Q: What is the target?

A: A transcriptional regulator from Thermoprotei, possibly just one domain of it. The binder, an antibody Fv, sits against its helices and neighbouring loops and strands.

Q: Here is the target sequence: MGLVSSLSDKVAEVLSSKTRVKILKLLCEHGSLNISAIVRLTKLNHKVVKKGLQYLIEQGVIYEISLGRVKTYRLNPANPVARVIYELFTS

And the starting antibody: VH: QVQLQQPGAELVKPGASVKLSCKASGYTITKHDMNWVKQRPGQGLEWIGNILEKFDFTNYNERFKSKATLTVDTSSSTAYMQLSSLTSDDSAVYYCARLGLLSPSYSYWGQGTLVTVSA VL: EIVMTQAAPSVPVTPGESVSISCRSSKSISDSIIGSLLYWFLQRPGQSPQLLIYRASNRASGVPDRFSGSGSGTAFTLRISRVEAEDVGVYYCLQLHDVLYTFGAGTKLELK

Predicted starting complex, target first:
Amino acid sequence: MGLVSSLSDKVAEVLSSKTRVKILKLLCEHGSLNISAIVRLTKLNHKVVKKGLQYLIEQGVIYEISLGRVKTYRLNPANPVARVIYELFTS
Amino acid sequence: QVQLQQPGAELVKPGASVKLSCKASGYTITKHDMNWVKQRPGQGLEWIGNILEKFDFTNYNERFKSKATLTVDTSSSTAYMQLSSLTSDDSAVYYCARLGLLSPSYSYWGQGTLVTVSA
Amino acid sequence: EIVMTQAAPSVPVTPGESVSISCRSSKSISDSIIGSLLYWFLQRPGQSPQLLIYRASNRASGVPDRFSGSGSGTAFTLRISRVEAEDVGVYYCLQLHDVLYTFGAGTKLELK
């Protein structure tokens, strides 16, 4: 990451996709969800949702929790980008 | 109105533990972080850690990792900080606080609990 | 850990004067759009801290306009114009830029 990348620039990049915005709003509202719930609630196809989730994981904004065969996704409050996004969607 | 209620004082013995409470009203305690802050007499403010229950998240200042444990009881809308192995260095006022990042409408402080560690 | 330094432990002031209180961070905490996640608090004797300024330059609700915040990067200033007796207390800066929050050591405003 370059020294010129700001917190707001990272937030803008994360929120530049309608899919990612929809996923993040759900996770801020519900805490954690599995992919089936996210697909149902966003009304997006599974592949689109999975790609959005992968991007958010790679950026450290969310993380995956595996409980046996069930995978759920949760916002990562240790990431300052995630903290800013959370406050935006809970205000 | 958002309010954070703390008991005024706790008198405890060296080596014991104490569990400090912070009762939140006017909002859903699990949706917002709860911060704990230490202030020794005549000294400055020192951030201990925070808890964001919605995401099962706790984070501690390294200086307090072995001293403090943060929890939330959602049924009573109460945040707790347990301080272990008390010494005279732990004698201080302890505040709970919500701290907003973007908007001041989420910034509230309790009145503080004076903890006195005395033989 | 981001260290916040308030170089002056106290500042004497006569009512009606203007005063500036400085806070420096060990790392840049600037953001060109959302501002710096830097906050100023006043703690009056016997009271809990009260938020004055959020995101370096925005006054919190109910805070008089004689209080203003400025700065970016690593250097931040709280200005108090026309100081009044009720402004006596200790002023703290706080950064929320990192997930490990840190306060400055405080600057006591004293009437003389």
């Amino acid at each position: 990451m370059g020294l010129v990348s700001s917190l707001s620039d990272k937030v803008a990049e994360v929120l530049s996709s309608k899919t990612r915005v929809k996923i993040l709003k759900l996770l801020c509202e519900h805490g954690s969800l599995n992919i089936s719930a996210i697909v149902r609630l966003t009304k997006l196809n599974h592949k689109v949702v999975k790609k959005g989730l992968q991007y958010l994981i790679e950026q450290g904004v969310i993380y995956e929790i595996s409980l046996g065969r069930v995978k759920t996704y949760r916002l990562n409050p240790a990431n300052p980008v995630a903290r800013v996004i959370y406050e935006l969607f809970t205000s | 109105q958002v309010q954070l209620q703390q008991p005024g004082a706790e008198l405890v013995k060296p080596g014991a533990s104490v569990k400090l409470s912070c009762k939140a009203s006017g909002y859903t305690i699990t949706k917002h972080d709860m911060n704990w802050v230490k202030q020794r007499p005549g000294q400055g403010l020192e951030w201990i850690g925070n808890i964001l229950e919605k995401f099962d998240f706790t984070n501690y200042n390294e200086r307090f990792k072995s001293k403090a444990t943060l929890t939330v009881d959602t049924s009573s809308s109460t945040a707790y900080m347990q301080l272990s192995s008390l010494t005279s260095d732990d004698s201080a006022v302890y505040y709970c606080a919500r701290l907003g990042l973007l908007s001041p409408s989420y910034s509230y402080w309790g009145q503080g609990t004076l903890v006195t560690v005395s033989a | 850990e981001i260290v916040m330094t308030q170089a002056a432990p106290s500042v004497p002031v006569t009512p009606g004067e203007s005063v500036s209180i400085s806070c420096r961070s060990s790392k840049s905490i600037s953001d060109s759009i959302i501002g710096s996640l830097l906050y100023w608090f006043l703690q009056r004797p016997g009271q809990s801290p009260q938020l004055l300024i959020y995101r370096a330059s925005n006054r919190a609700s109910g805070v008089p306009d004689r209080f203003s915040g400025s700065g970016s990067g690593t250097a931040f200033t709280l200005r108090i114009s026309r100081v009044e007796a009720e402004d006596v207390g200790v002023y703290y800066c706080l950064q929320l830029h990192d997930v490990l929050y840190t306060f400055g050591a405080g600057t006591k405003l004293e009437l003389k």

Where do they meet?

A: Numbering sequentially along each chain, heavy-chain CDR-H2 covers the target's G31, R74–A78 and Y86, CDR-H3 meets target R83 and E87, and light-chain CDR-L1 meets target L7 and S8. All structures and binding effects here are computed, not measured.

Q: Heavy-chain L101 rests on target R83, its backbone hydrogen-bonding to E87; light-chain I33 touches target S8. What would you expect from heavy-chain L101Y with light-chain I33F?

A: Roughly unchanged predicted binding. The rings keep those partners, but backbone bonds to target E87 disappear, perhaps offsetting the added surface.

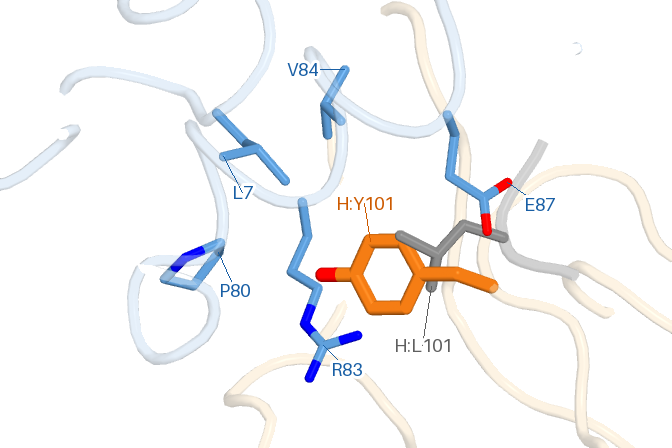
Heavy-chain L101Y near target R83, V84 and E87, with the old side chain gray, the new orange and the target blue. These views use one predicted model apiece and draw its polar contacts as dashes; some don't hold up in repeat predictions, and the text doesn't count them.

Q: Heavy-chain D56 grazes target R74, while heavy-chain L102 lies against target E87 and L88. Is D56W/L102V a gain-of-binding variant?

A: No, it is predicted to lose binding. Tryptophan leans on target R74, but the shorter valine trades that E87 and L88 packing for V84, so reach may matter.

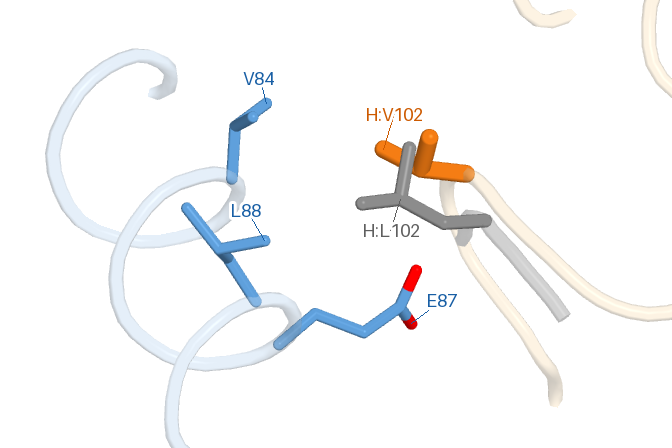
Heavy-chain L102V near target V84, E87 and L88.

Q: Would heavy-chain D33F/L101I be a step backward? D33 has no consistent partner; L101 meets target R83 and E87.

A: No, more like standing still in the predictions. Phenylalanine reaches target P77 and R83, and isoleucine adds V84. Light-chain Y101 loses its hydrogen bond to target R83, possibly cancelling the gain.

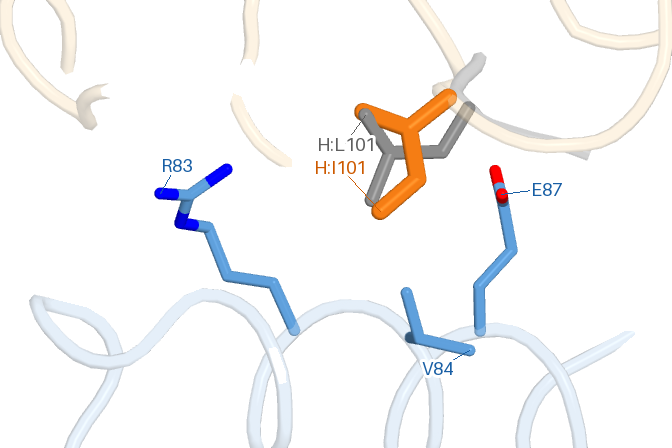
Heavy-chain L101I near target R83, V84 and E87.

Q: Heavy-chain H32 has no lasting contact, and heavy-chain L52 covers target P77 and Y86. What about H32Y/L52F?

A: Expect stronger binding, probably; this becomes the incumbent. Tyrosine reaches target T90, while phenylalanine keeps P77 and Y86, whose rings plausibly suit an aromatic partner. Either change could be responsible.

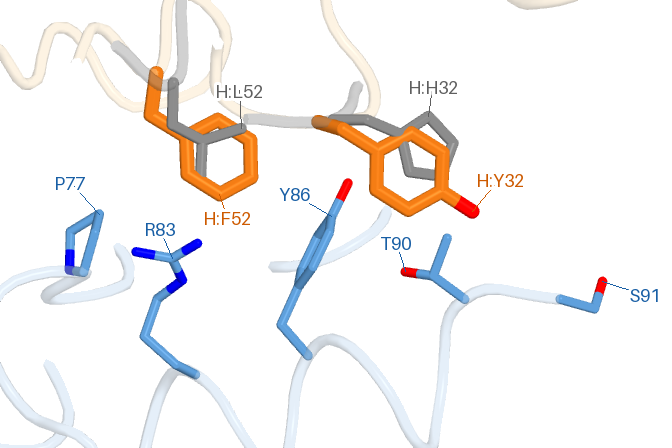
Heavy-chain H32Y/L52F near target P77, Y86 and T90.

Q: Heavy-chain K31 touches target T90, its backbone bonding to Y86. Heavy-chain F55 nestles among target G31, L75, P77 and Y86. Does K31V/F55Y gain binding?

A: No, the prediction is neutral. Tyrosine hydrogen-bonds to target L27's backbone, but valine leaves T90, and heavy-chain D56 loses the incumbent's salt bridge to target R74. These may balance.

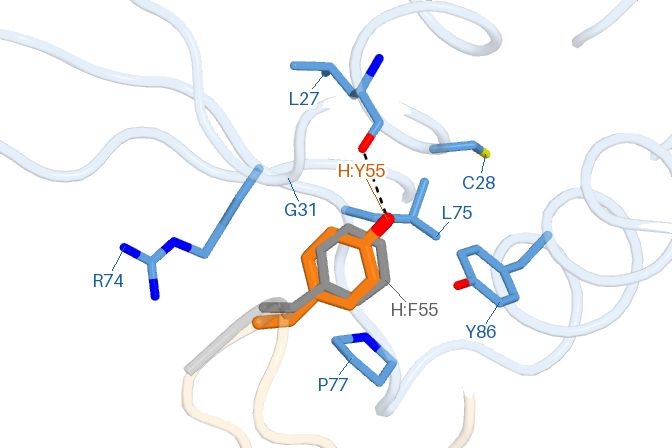
Heavy-chain F55Y near target L27, G31, L75, P77 and Y86.

Q: Heavy-chain D56 makes that bridge, and light-chain V99 touches target A78. Is heavy-chain D56Y with light-chain V99I a setback?

A: No, predicted binding holds level. Tyrosine lies against target R74 and isoleucine keeps A78, so the bridge seems replaceable.

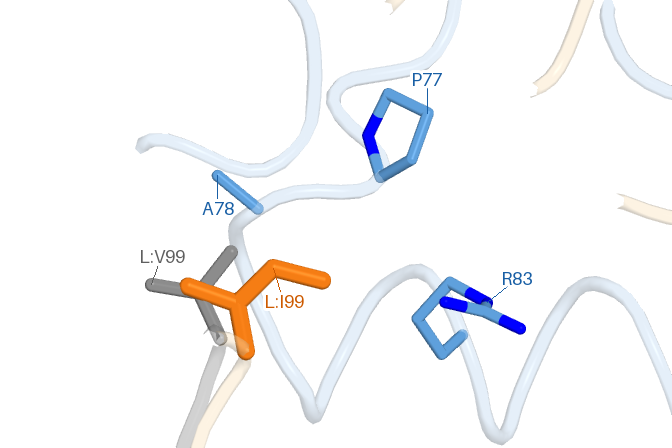
Light-chain V99I near target P77, A78 and R83.

Q: Heavy-chain G100 brushes target E87; light-chain D31 hydrogen-bonds to target L7 and S8. What follows from heavy-chain G100D with light-chain D31Y?

A: Expect far weaker binding, with no reliable placement of the antibody. Putting an acid beside target E87 and removing light-chain D31's carboxylate are both plausible causes.

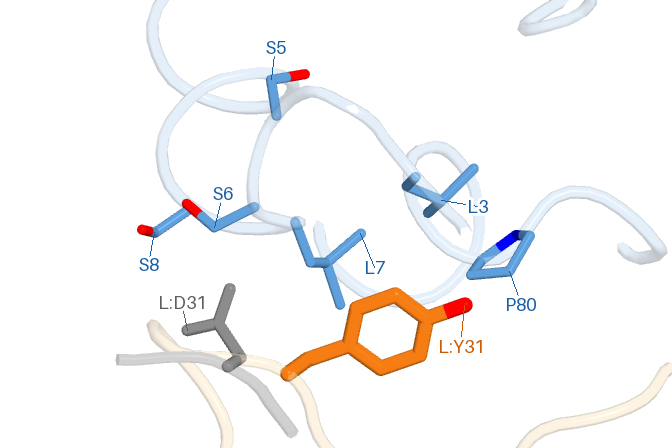
Light-chain D31Y near target S6, L7 and S8.

Q: Heavy-chain F55 occupies the target's G31–P77 patch. Heavy-chain Y106 rests on target E87 and bonds to T90's backbone. Is F55W/Y106F a gain?

A: No, a predicted loss. Phenylalanine cannot make that bond. Tryptophan keeps the patch but may crowd its neighbours: heavy-chain F52 leaves target P77, and the R74 salt bridge breaks.

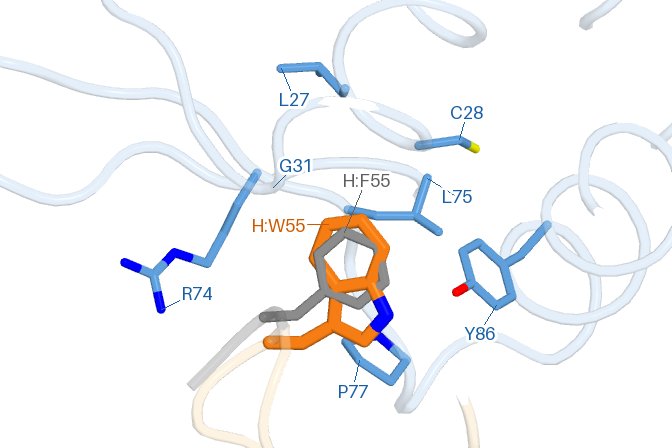
Heavy-chain F55W near target G31, R74, P77 and Y86.

Q: Would heavy-chain D33Y/Y106S be a step backward, with D33 unengaged and Y106 on target E87 and T90?

A: Yes, predicted binding worsens. The new tyrosine bonds to target P77's backbone, but heavy-chain F52 loses P77, and serine seems too short to reach the target.

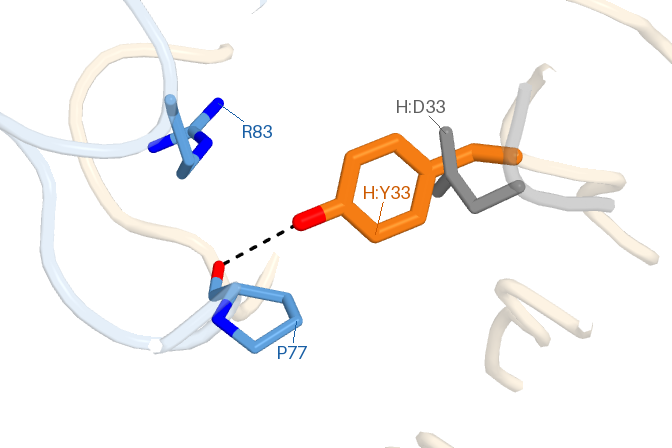
Heavy-chain D33Y near target P77 and R83.

Q: Heavy-chain F52 covers target P77 and Y86; light-chain L37 skims target L7. What about heavy-chain F52M with light-chain L37Y?

A: Expect weaker binding, likely. Methionine keeps both partners and tyrosine presses on target L7, but light-chain D31 loses its hydrogen bonds. The larger residue may shift CDR-L1.

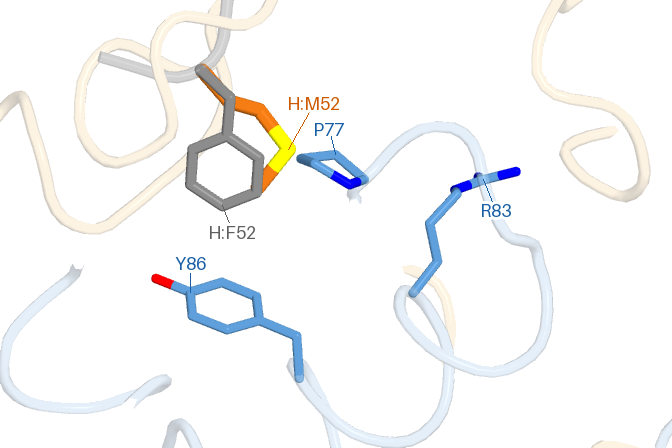
Heavy-chain F52M near target P77, R83 and Y86.

Q: Heavy-chain F57 lies over target P77 and A78, with heavy-chain G100 beside target E87. Does F57H/G100D gain binding?

A: No, the predicted loss is large. Histidine retains its contacts, but aspartate sits near target E87's negative charge. Repulsion would fit both G100D variants, though neither isolates it.

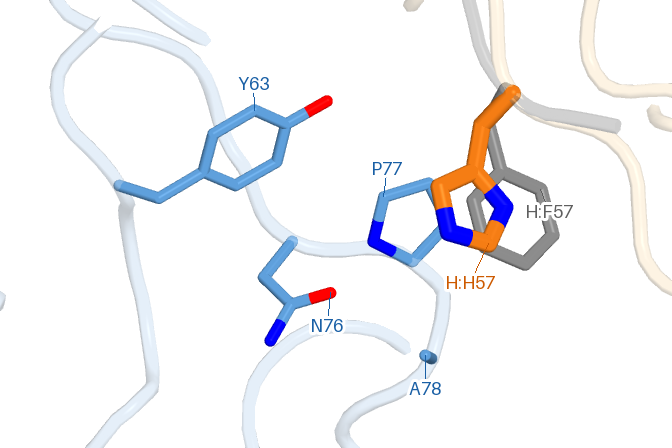
Heavy-chain F57H near target P77 and A78.

Q: Heavy-chain Y106 meets target E87 and T90; light-chain S32 has no regular partner. Does heavy-chain Y106F with light-chain S32H set things back?

A: No, predicted binding stays about level. The new rings only graze target E87 and S6, respectively. The hydroxyl looks dispensable, which casts suspicion on heavy-chain F55W earlier.

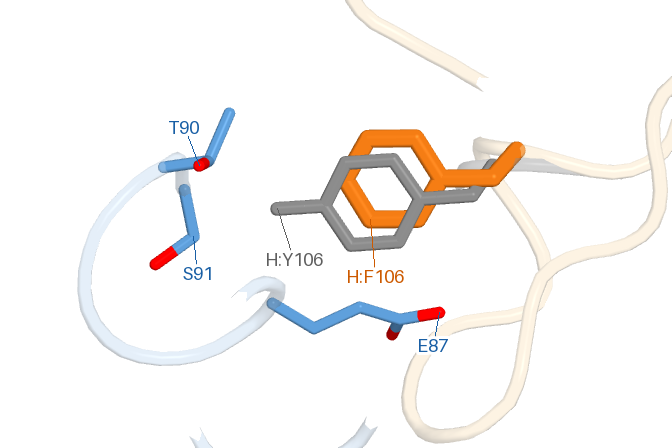
Heavy-chain Y106F near target E87, T90 and S91.

Q: Heavy-chain L101 spans target R83 and E87; light-chain I33 touches target S8. What do you expect from heavy-chain L101N with light-chain I33Q?

A: Much weaker predicted binding. Glutamine keeps target S8, but asparagine scarcely reaches R83 or E87. Since variants with tyrosine or isoleucine there held level, those long target side chains probably want nonpolar bulk alongside their stems.

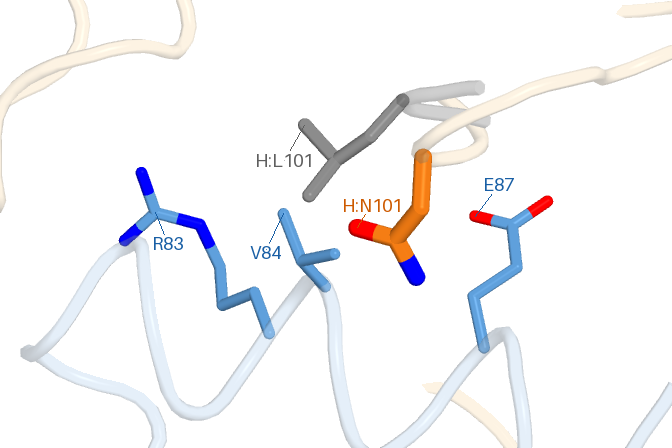
Heavy-chain L101N near target R83, V84 and E87.

Q: Heavy-chain F52 covers target P77 and Y86, and heavy-chain S103 brushes target E87. Is F52I/S103T a gain?

A: No, it loses predicted binding. Threonine stays peripheral, while isoleucine keeps target P77 but loses Y86, suggesting this position needs to span both.

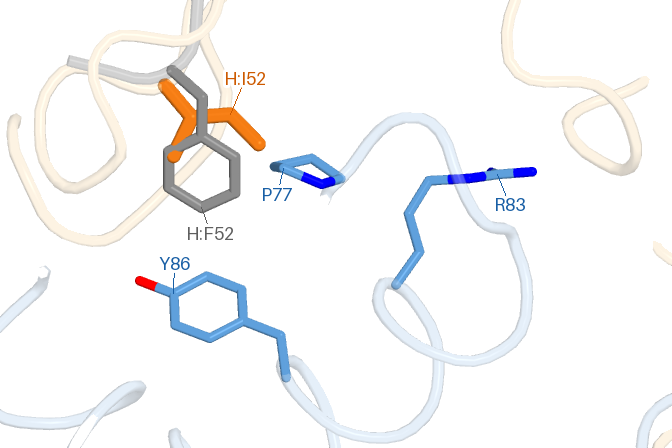
Heavy-chain F52I near target P77, R83 and Y86.

Q: Heavy-chain K54 hydrogen-bonds to the backbone of target C28 and E29; heavy-chain L101 spans target R83 and E87. Would K54P/L101I be a step backward?

A: Yes, a large predicted one, leaving no dependable pose. L101I was tolerated in another combination, so proline is the likelier cause: it cannot donate hydrogen bonds and may distort CDR-H2.

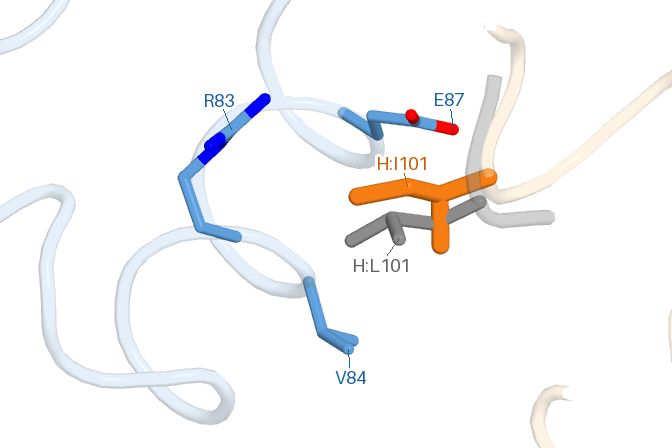
Heavy-chain L101I near target R83, V84 and E87, with the variant laid onto the earlier design's pose.

Q: Neither heavy-chain S107 nor light-chain S36 consistently touches the target. What about heavy-chain S107N with light-chain S36A?

A: Expect stronger binding, probably, making this the incumbent. Neither new residue engages the target, so contacts do not explain it.

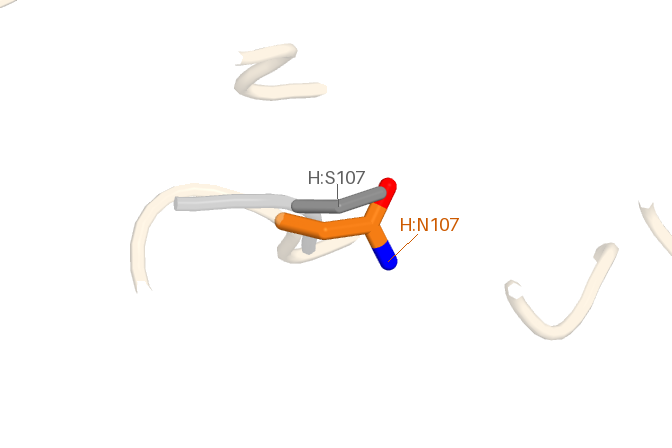
Heavy-chain S107N, with no target residue close enough to draw.

Q: Light-chain H97 grazes target P80, and light-chain D98 has no stable contact. Is H97L/D98P a gain-of-binding variant?

A: Yes, it gains predicted binding and becomes the incumbent. Both new residues settle against target P80, and proline also meets R83, although light-chain Y101 loses its R83 bond. Nonpolar cover plausibly suits the target's proline ring.

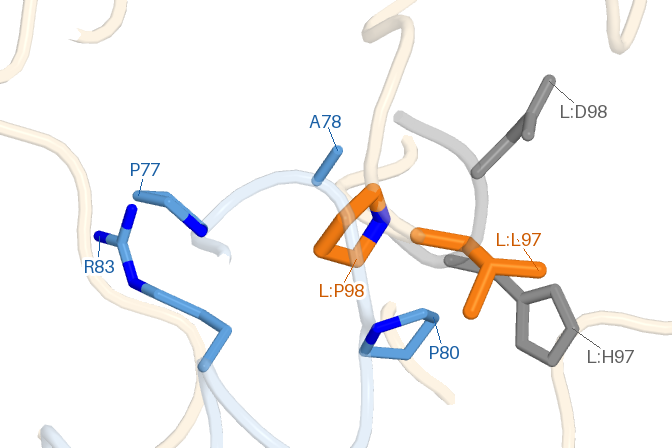
Light-chain H97L/D98P near target P80 and R83.

Q: Which design is best overall?

A: That one, carrying heavy-chain H32Y/L52F/S107N and light-chain S36A/H97L/D98P. It is predicted to bind far better than the start, with a confidently modelled interface.

Its sequence: VH: QVQLQQPGAELVKPGASVKLSCKASGYTITKYDMNWVKQRPGQGLEWIGNIFEKFDFTNYNERFKSKATLTVDTSSSTAYMQLSSLTSDDSAVYYCARLGLLSPSYNYWGQGTLVTVSA VL: EIVMTQAAPSVPVTPGESVSISCRSSKSISDSIIGALLYWFLQRPGQSPQLLIYRASNRASGVPDRFSGSGSGTAFTLRISRVEAEDVGVYYCLQLLPVLYTFGAGTKLELK

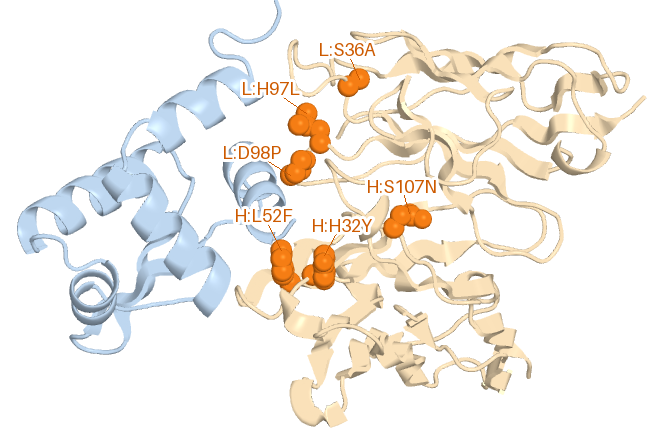
The final complex, target pale blue and binder pale orange, with changed side chains as orange spheres.

Q: What does this target want from a binder?

A: The predictions favor aromatic cover around target P77 and Y86 from heavy-chain F52, F55 and F57, leucines at heavy-chain 101 and 102 along the target's R83–L88 helix, and a ring at heavy-chain 106. They also favor nonpolar light-chain 97 and 98 over target P80.

Heavy-chain K54 and light-chain D31 supply hydrogen bonds to the target's backbone, while heavy-chain D33 and D56 pair with target R83 and R74 in the final model, though both seem replaceable. With the caution that changes came in pairs, the predictions argue against heavy-chain aspartate at 100, proline at 54, a small polar residue at 101, tryptophan at 55, or disturbing light-chain D31.